Q: What is the target here, and what is the starting binder?
Target sequence: MTYVTEAAGVPDALQVPSGQAMDLFEVLVDRVDAETWIRFRFVAPSIARARGEISFFDVQDDFEHLCTRVALPYLKERDLSADAVVVSLLDRPAEFGQADDTLTQFIEVFRIKNGICAWEAL
Starting nanobody: QVQLVESGGGLVQAGGSLRLSCAASGITFSIDGMGWYRQAPGKERELVAGISVANDKKYYADSVKGRFTISRDNAKNTVYLQMNSLKPEDTAVYYCAAIVAGYQSSAYWGQGTQVTVSS

A: The target is acetolactate synthase from Roseobacter, or possibly one domain of it. This enzyme family catalyses an early step in making branched-chain amino acids. The binder is a nanobody of 119 residues, numbered here straight along the chain rather than by an antibody scheme. Structures and outcomes alike are computed, so everything below is a plausible prediction that no experiment has confirmed.

Q: What does the site on the target look like?

A: It mixes greasy and charged patches. A helix offers the target's Phe56 and Phe57 beside Arg49 and Asp58. A strand runs through Gln105, Phe106, Ile107 and Glu108, and the chain's end adds Trp119 and Leu122. In the starting model, the binder's Tyr59 and Lys57 reach Asp58, Ile99 covers the two helix phenylalanines, and Tyr103 rests on Gly97. Each step below tests one replacement against the parent sequence, the best design so far.

Q: The first step is D32S, in CDR1. What does Asp32 do beforehand?

A: It makes only slight contact with the target's Arg49 and Phe106. Ser32 scores far below the parent sequence, which stays as it is. The model finds no reliable placement for the variant, so there are no new contacts to read. Serine is polar but uncharged, so a likely reason is the loss of a negative charge near Arg49.

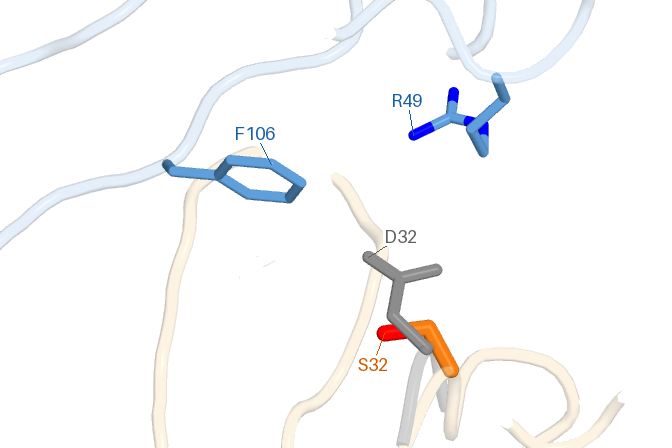
D32S beside the target's Arg49 and Phe106, with the old side chain gray, the new one orange and the target's residues blue, the variant being laid onto the earlier design's pose. These views use one predicted model apiece and draw its polar contacts as dashes; some don't hold up in repeat predictions, and the text doesn't count them.

Q: What about A101S, in CDR3?

A: Ala101 rests against the target's Phe106 and has no polar group in its side chain. The replacement is predicted to strengthen binding by a large margin, and Ser101 joins the parent sequence. Its side chain now hydrogen-bonds to Arg49 and to the backbone of Gln105, while the binder's Asp32 and Ile99 both come to pack against Phe106. The gain probably comes from a small hydroxyl meeting polar partners that alanine could not satisfy.

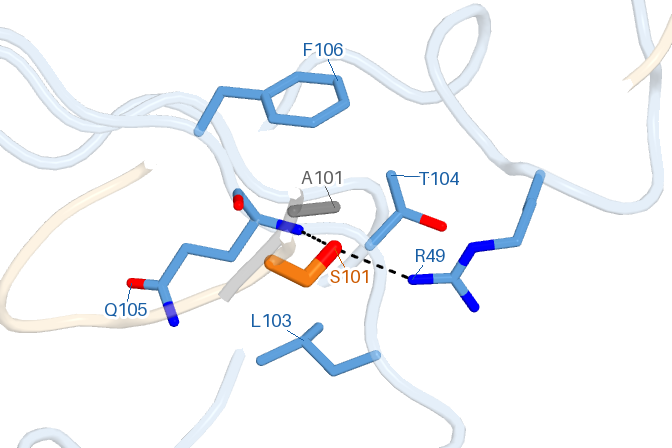
A101S with the target's Arg49, Leu103, Thr104, Gln105 and Phe106.

Q: With Ser101 in place, how does I51K in CDR2 fare?

A: Ile51 grazes the target's Phe57 and does little else there. By the model, the lysine version is less likely to bind, so isoleucine stays. Lys51 still only grazes Phe57. Elsewhere, Ser106 gains packing on Phe56 and Trp109 on Leu122, but Ile99 loses Phe106. A positive charge beside an aromatic, greasy surface may be a poor trade, though the contacts alone don't settle it.

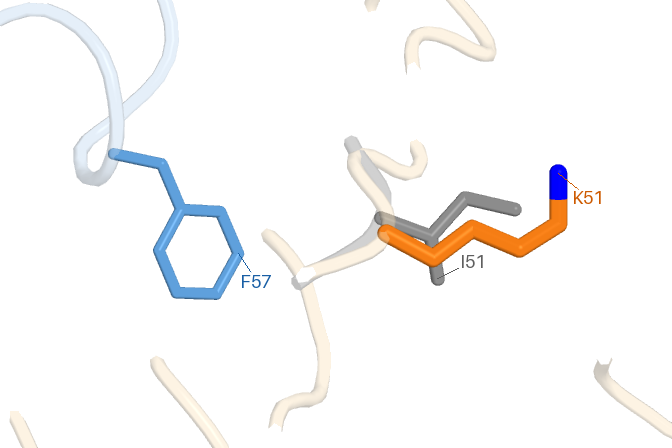
I51K beside the target's Phe57.

Q: And S105D, in CDR3?

A: The side chain of Ser105 hydrogen-bonds to the backbone of the target's Leu122. Replacing it brings a predicted loss, and the parent sequence is kept. Asp105 gives up that bond and has only a light touch on Ile107. The loss comes despite new salt bridges elsewhere, from Asp32 to Arg49 and from Arg45 to Glu108; Ile99 also leaves Phe106. The likely cause is an added charge with no partner of its own.

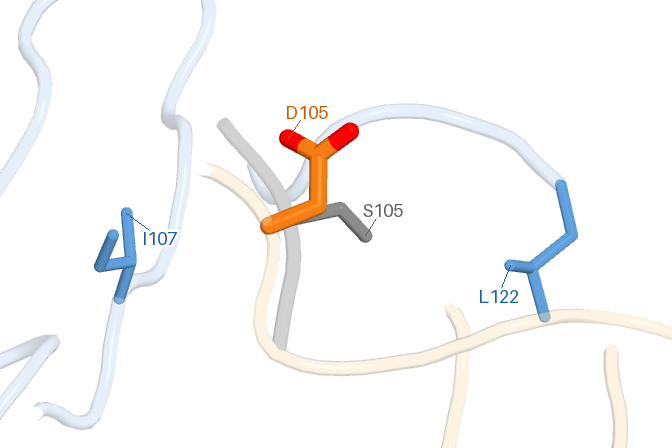
S105D with the target's Ile107 and Leu122.

Q: Next, Y59S in CDR2. What is at stake?

A: Tyr59 hydrogen-bonds to the target's Ser55 and Asp58 and lays its ring against Phe57 and Asp58. Ser59 is predicted to weaken binding, so tyrosine remains. The serine keeps the bond to Asp58 but loses the one to Ser55 and all the packing. Asp32 gains a salt bridge with Arg49, yet Tyr37 loses Gln60, Ile99 loses Phe106 and Gly102 loses its backbone pairing with Gln105. Serine is probably too small to replace the aromatic surface.

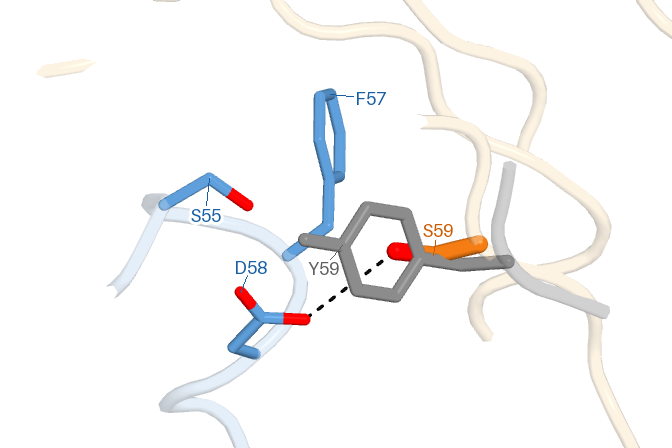
Y59S with the target's Ser55, Phe57 and Asp58.

Q: What happens with I99A, in CDR3?

A: Ile99 sits among three target phenylalanines: Phe56, Phe57 and Phe106. Cutting it down to alanine scores far below the parent sequence, and the change is dropped. The model no longer commits to a docked arrangement, so Ala99 has no contacts to report. Alanine is still nonpolar, which suggests that what is missing is greasy bulk.

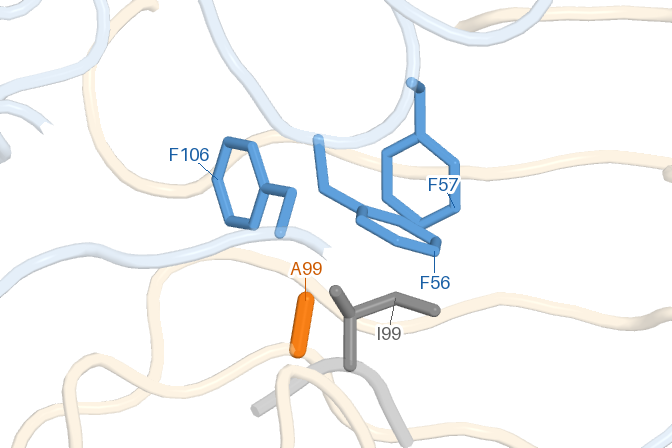
I99A among the target's Phe56, Phe57 and Phe106.

Q: G33K puts a long side chain in CDR1. What does Gly33 touch?

A: Just the edge of the target's Phe57. The variant is much less likely to bind, by the model, and glycine is retained. Again no dependable pose emerges. A long, charged side chain probably fits badly where glycine left so little between the binder and Phe57.

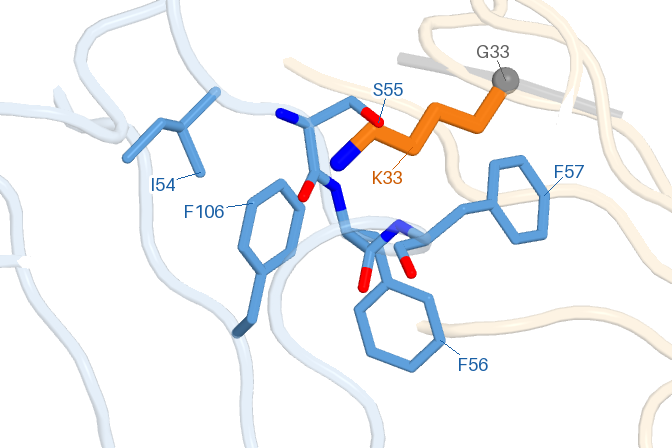
G33K near the target's Ile54, Ser55, Phe56, Phe57 and Phe106, with the variant laid onto the earlier design's pose.

Q: D32N returns to position 32 with a side chain of nearly the same size. Does that work?

A: In the current parent sequence, Asp32 hydrogen-bonds to the backbone of the target's Phe56 and packs against Phe106. Asn32 brings a large predicted loss, so aspartate stays. The asparagine keeps Phe106 but not the bond to Phe56. Ser101 also loses Arg49, and Ile99 loses Phe106, while Gly102 and Ser106 pick up contacts with Gln105 and Phe56. Since size hardly changes, the missing negative charge is the likelier culprit, as it could be for serine.

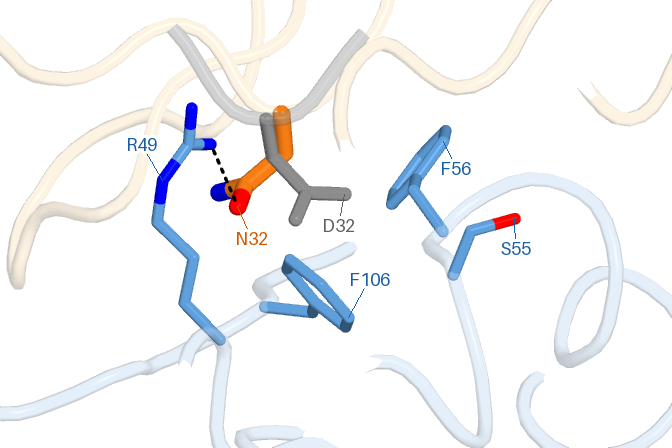
D32N with the target's Arg49, Ser55, Phe56 and Phe106.

Q: What does V100F do, in CDR3?

A: Val100 has only marginal contact with the target's Gln105 and Phe106. Phenylalanine scores above the parent sequence, a plain gain, and Phe100 is carried forward. Its own contacts are as marginal as valine's. The differences lie elsewhere: Asp32 now forms a salt bridge with Arg49, Arg45 forms one with Glu108 while leaving Trp119, and Trp109 packs on Leu122. The larger ring may help indirectly, by steadying the loop, but the contacts don't show how.

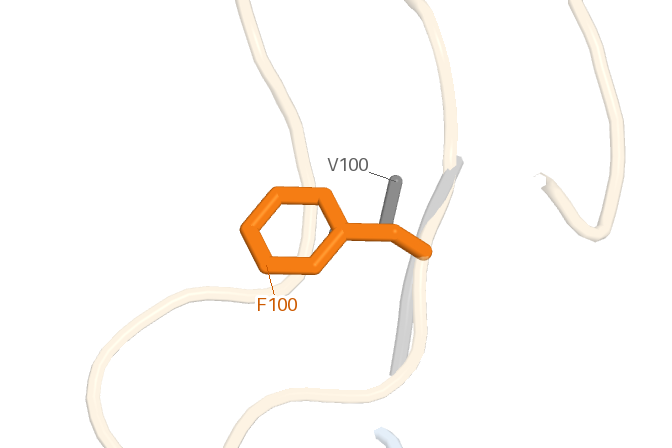
V100F, with no target residue close enough to be drawn.

Q: With Phe100 in the parent sequence, what about Y103Q in CDR3?

A: Tyr103 packs on the target's Phe96 and Gly97. Glutamine is predicted to weaken binding, and it is not kept. Gln103 holds on to Gly97 and adds a hydrogen bond to the backbone of Gln98, but Phe96 is lost. Farther off, Arg45 regains Trp119, while Ile99 loses Phe106 and both Ser101 and Gly102 lose contacts with Gln105. One new polar bond apparently doesn't make up for the lost aromatic ring.

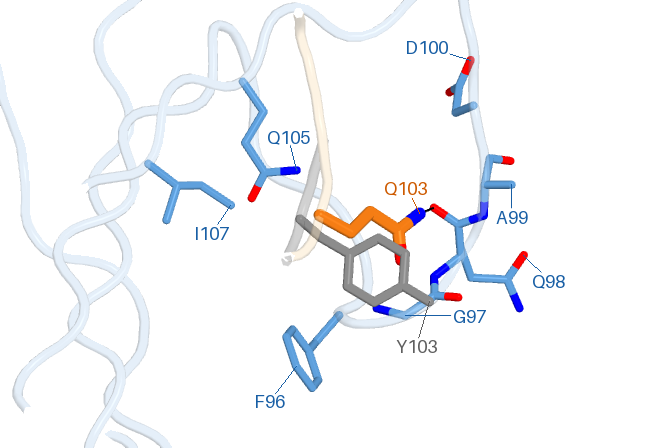
Y103Q with the target's Phe96, Gly97, Gln98, Ala99, Asp100, Gln105 and Ile107.

Q: S30N, in CDR1?

A: Ser30 has no lasting contact with the target. The prediction barely moves, so the parent sequence stands unchanged. Asn30 finds no steady partner either. Arg45 gains packing on Trp119 and Ser101 loses some on Gln105. Swapping one small polar residue for another away from the contacts would be expected to matter little.

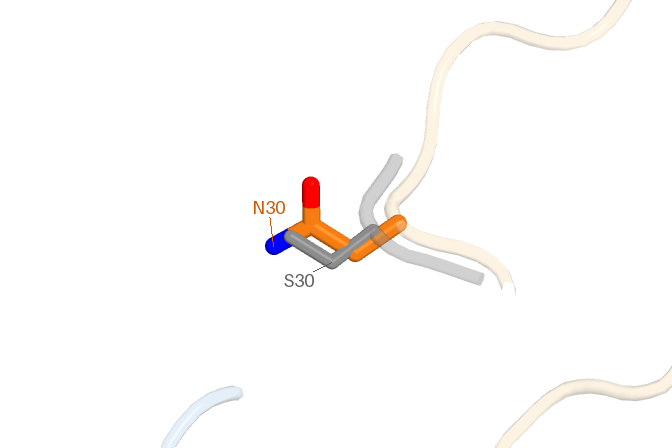
S30N, with no target residue close enough to be drawn.

Q: Q104N shortens a CDR3 side chain only slightly. Is it as mild?

A: Gln104 makes just a faint contact with the target's Ile107. Even so, asparagine scores far below the parent sequence and is discarded. Asn104 packs on Val109 instead, and the surroundings rearrange: Arg45 trades Leu122 for Trp119, Ser101 bonds to the backbone of Leu103 but loses packing on Gln105, and Ile99 lets go of Phe106. The contacts don't explain so large a drop.

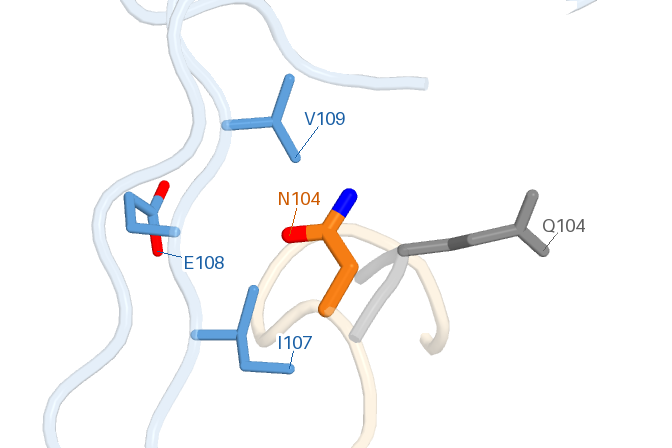
Q104N with the target's Ile107, Glu108 and Val109, the old binder being laid onto the new pose.

Q: N55I, in CDR2, swaps a polar side chain for a greasy one. What follows?

A: Asn55 only brushes the target's Gly52. The outcome is level with the parent sequence, and asparagine is kept. Ile55 does pack on Gly52, Glu53 and Ser55, and Arg45 gains Trp119. Yet Ile99 loses Phe106, and Gly102 loses its backbone pairing with Gln105. The local gain may simply be offset by those losses.

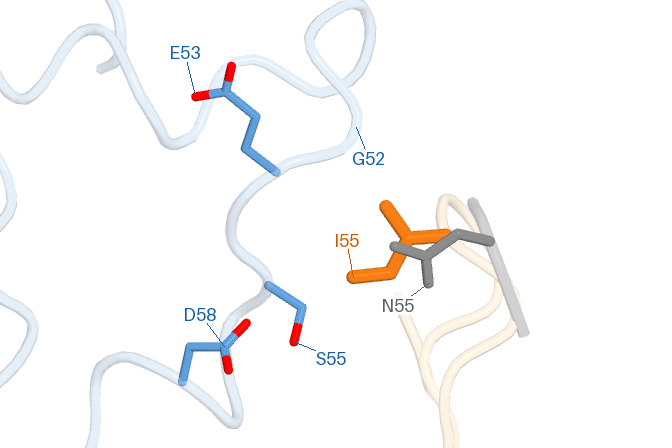
N55I with the target's Gly52, Glu53, Ser55 and Asp58.

Q: D32A takes away the side chain's polar end altogether. What does Asp32 hold now?

A: A salt bridge with the target's Arg49, plus packing on Phe106. Alanine is predicted to weaken binding severely, and aspartate stays. The model offers no trustworthy pose for it. Like serine and asparagine, alanine cannot supply the negative charge that Arg49 appears to favor.

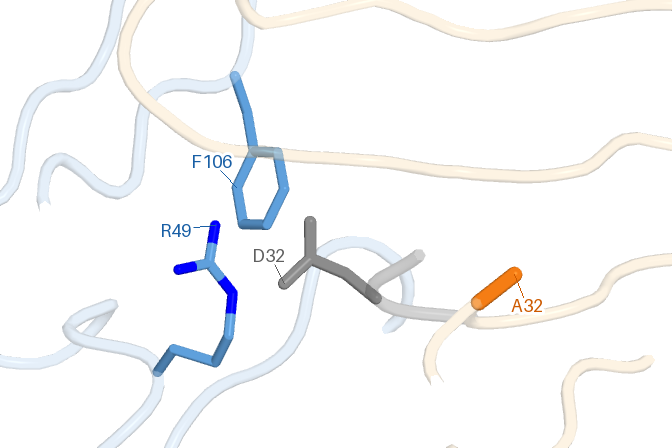
D32A with the target's Arg49 and Phe106, the variant being laid onto the earlier design's pose.

Q: And S101H, at the position where alanine gave way to serine?

A: Ser101 hydrogen-bonds to the target's Arg49 and to the backbone of Gln105, and packs on Thr104 and Gln105. Histidine scores far below the parent sequence, so serine is retained. No convincing pose comes back. Histidine is polar too, so its bulk is the likelier problem in a spot that serine fills closely.

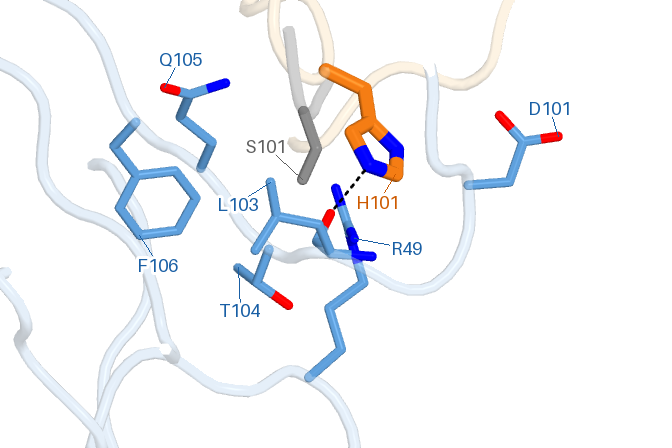
S101H with the target's Arg49, Asp101, Leu103, Thr104, Gln105 and Phe106.

Q: Which design comes out best overall?

A: The starting nanobody with two replacements, A101S and V100F. By the model it is far more likely to bind than the start.
Final nanobody: QVQLVESGGGLVQAGGSLRLSCAASGITFSIDGMGWYRQAPGKERELVAGISVANDKKYYADSVKGRFTISRDNAKNTVYLQMNSLKPEDTAVYYCAAIFSGYQSSAYWGQGTQVTVSS

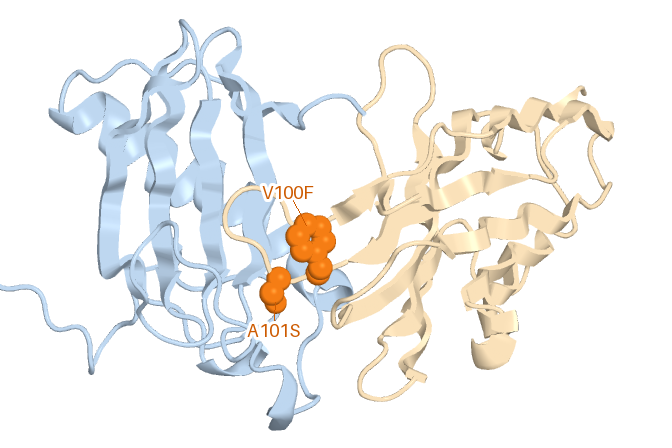
The whole final complex, with the target pale blue, the binder pale orange and the side chains that differ from the start shown as orange spheres.

Q: So what does this target want from a binder?

A: The predictions favor a negative charge at position 32, facing Arg49: serine, asparagine and alanine all do far worse there. They favor a bulky greasy residue at 99, set among Phe56, Phe57 and Phe106, and a small hydroxyl at 101, where alanine lacks the bonds and histidine is probably too big.

Aromatic side chains suit position 59, against Phe57 and Asp58, and position 103, against Phe96 and Gly97. Serine does better than aspartate at 105, near Leu122. Phenylalanine at 100 helps, and glutamine at 104 beats asparagine, though neither effect is explained by direct contacts.

What to avoid is lysine at 33 or 51, close to Phe57, and an unpaired charge at 105. Positions 30 and 55 look tolerant of the single change tried at each. Arg45, Leu47 and Trp109 also touch the target in the final model, on Glu108 and Leu122, Phe57, and Leu122 respectively, but no replacement tests them, so their importance remains open.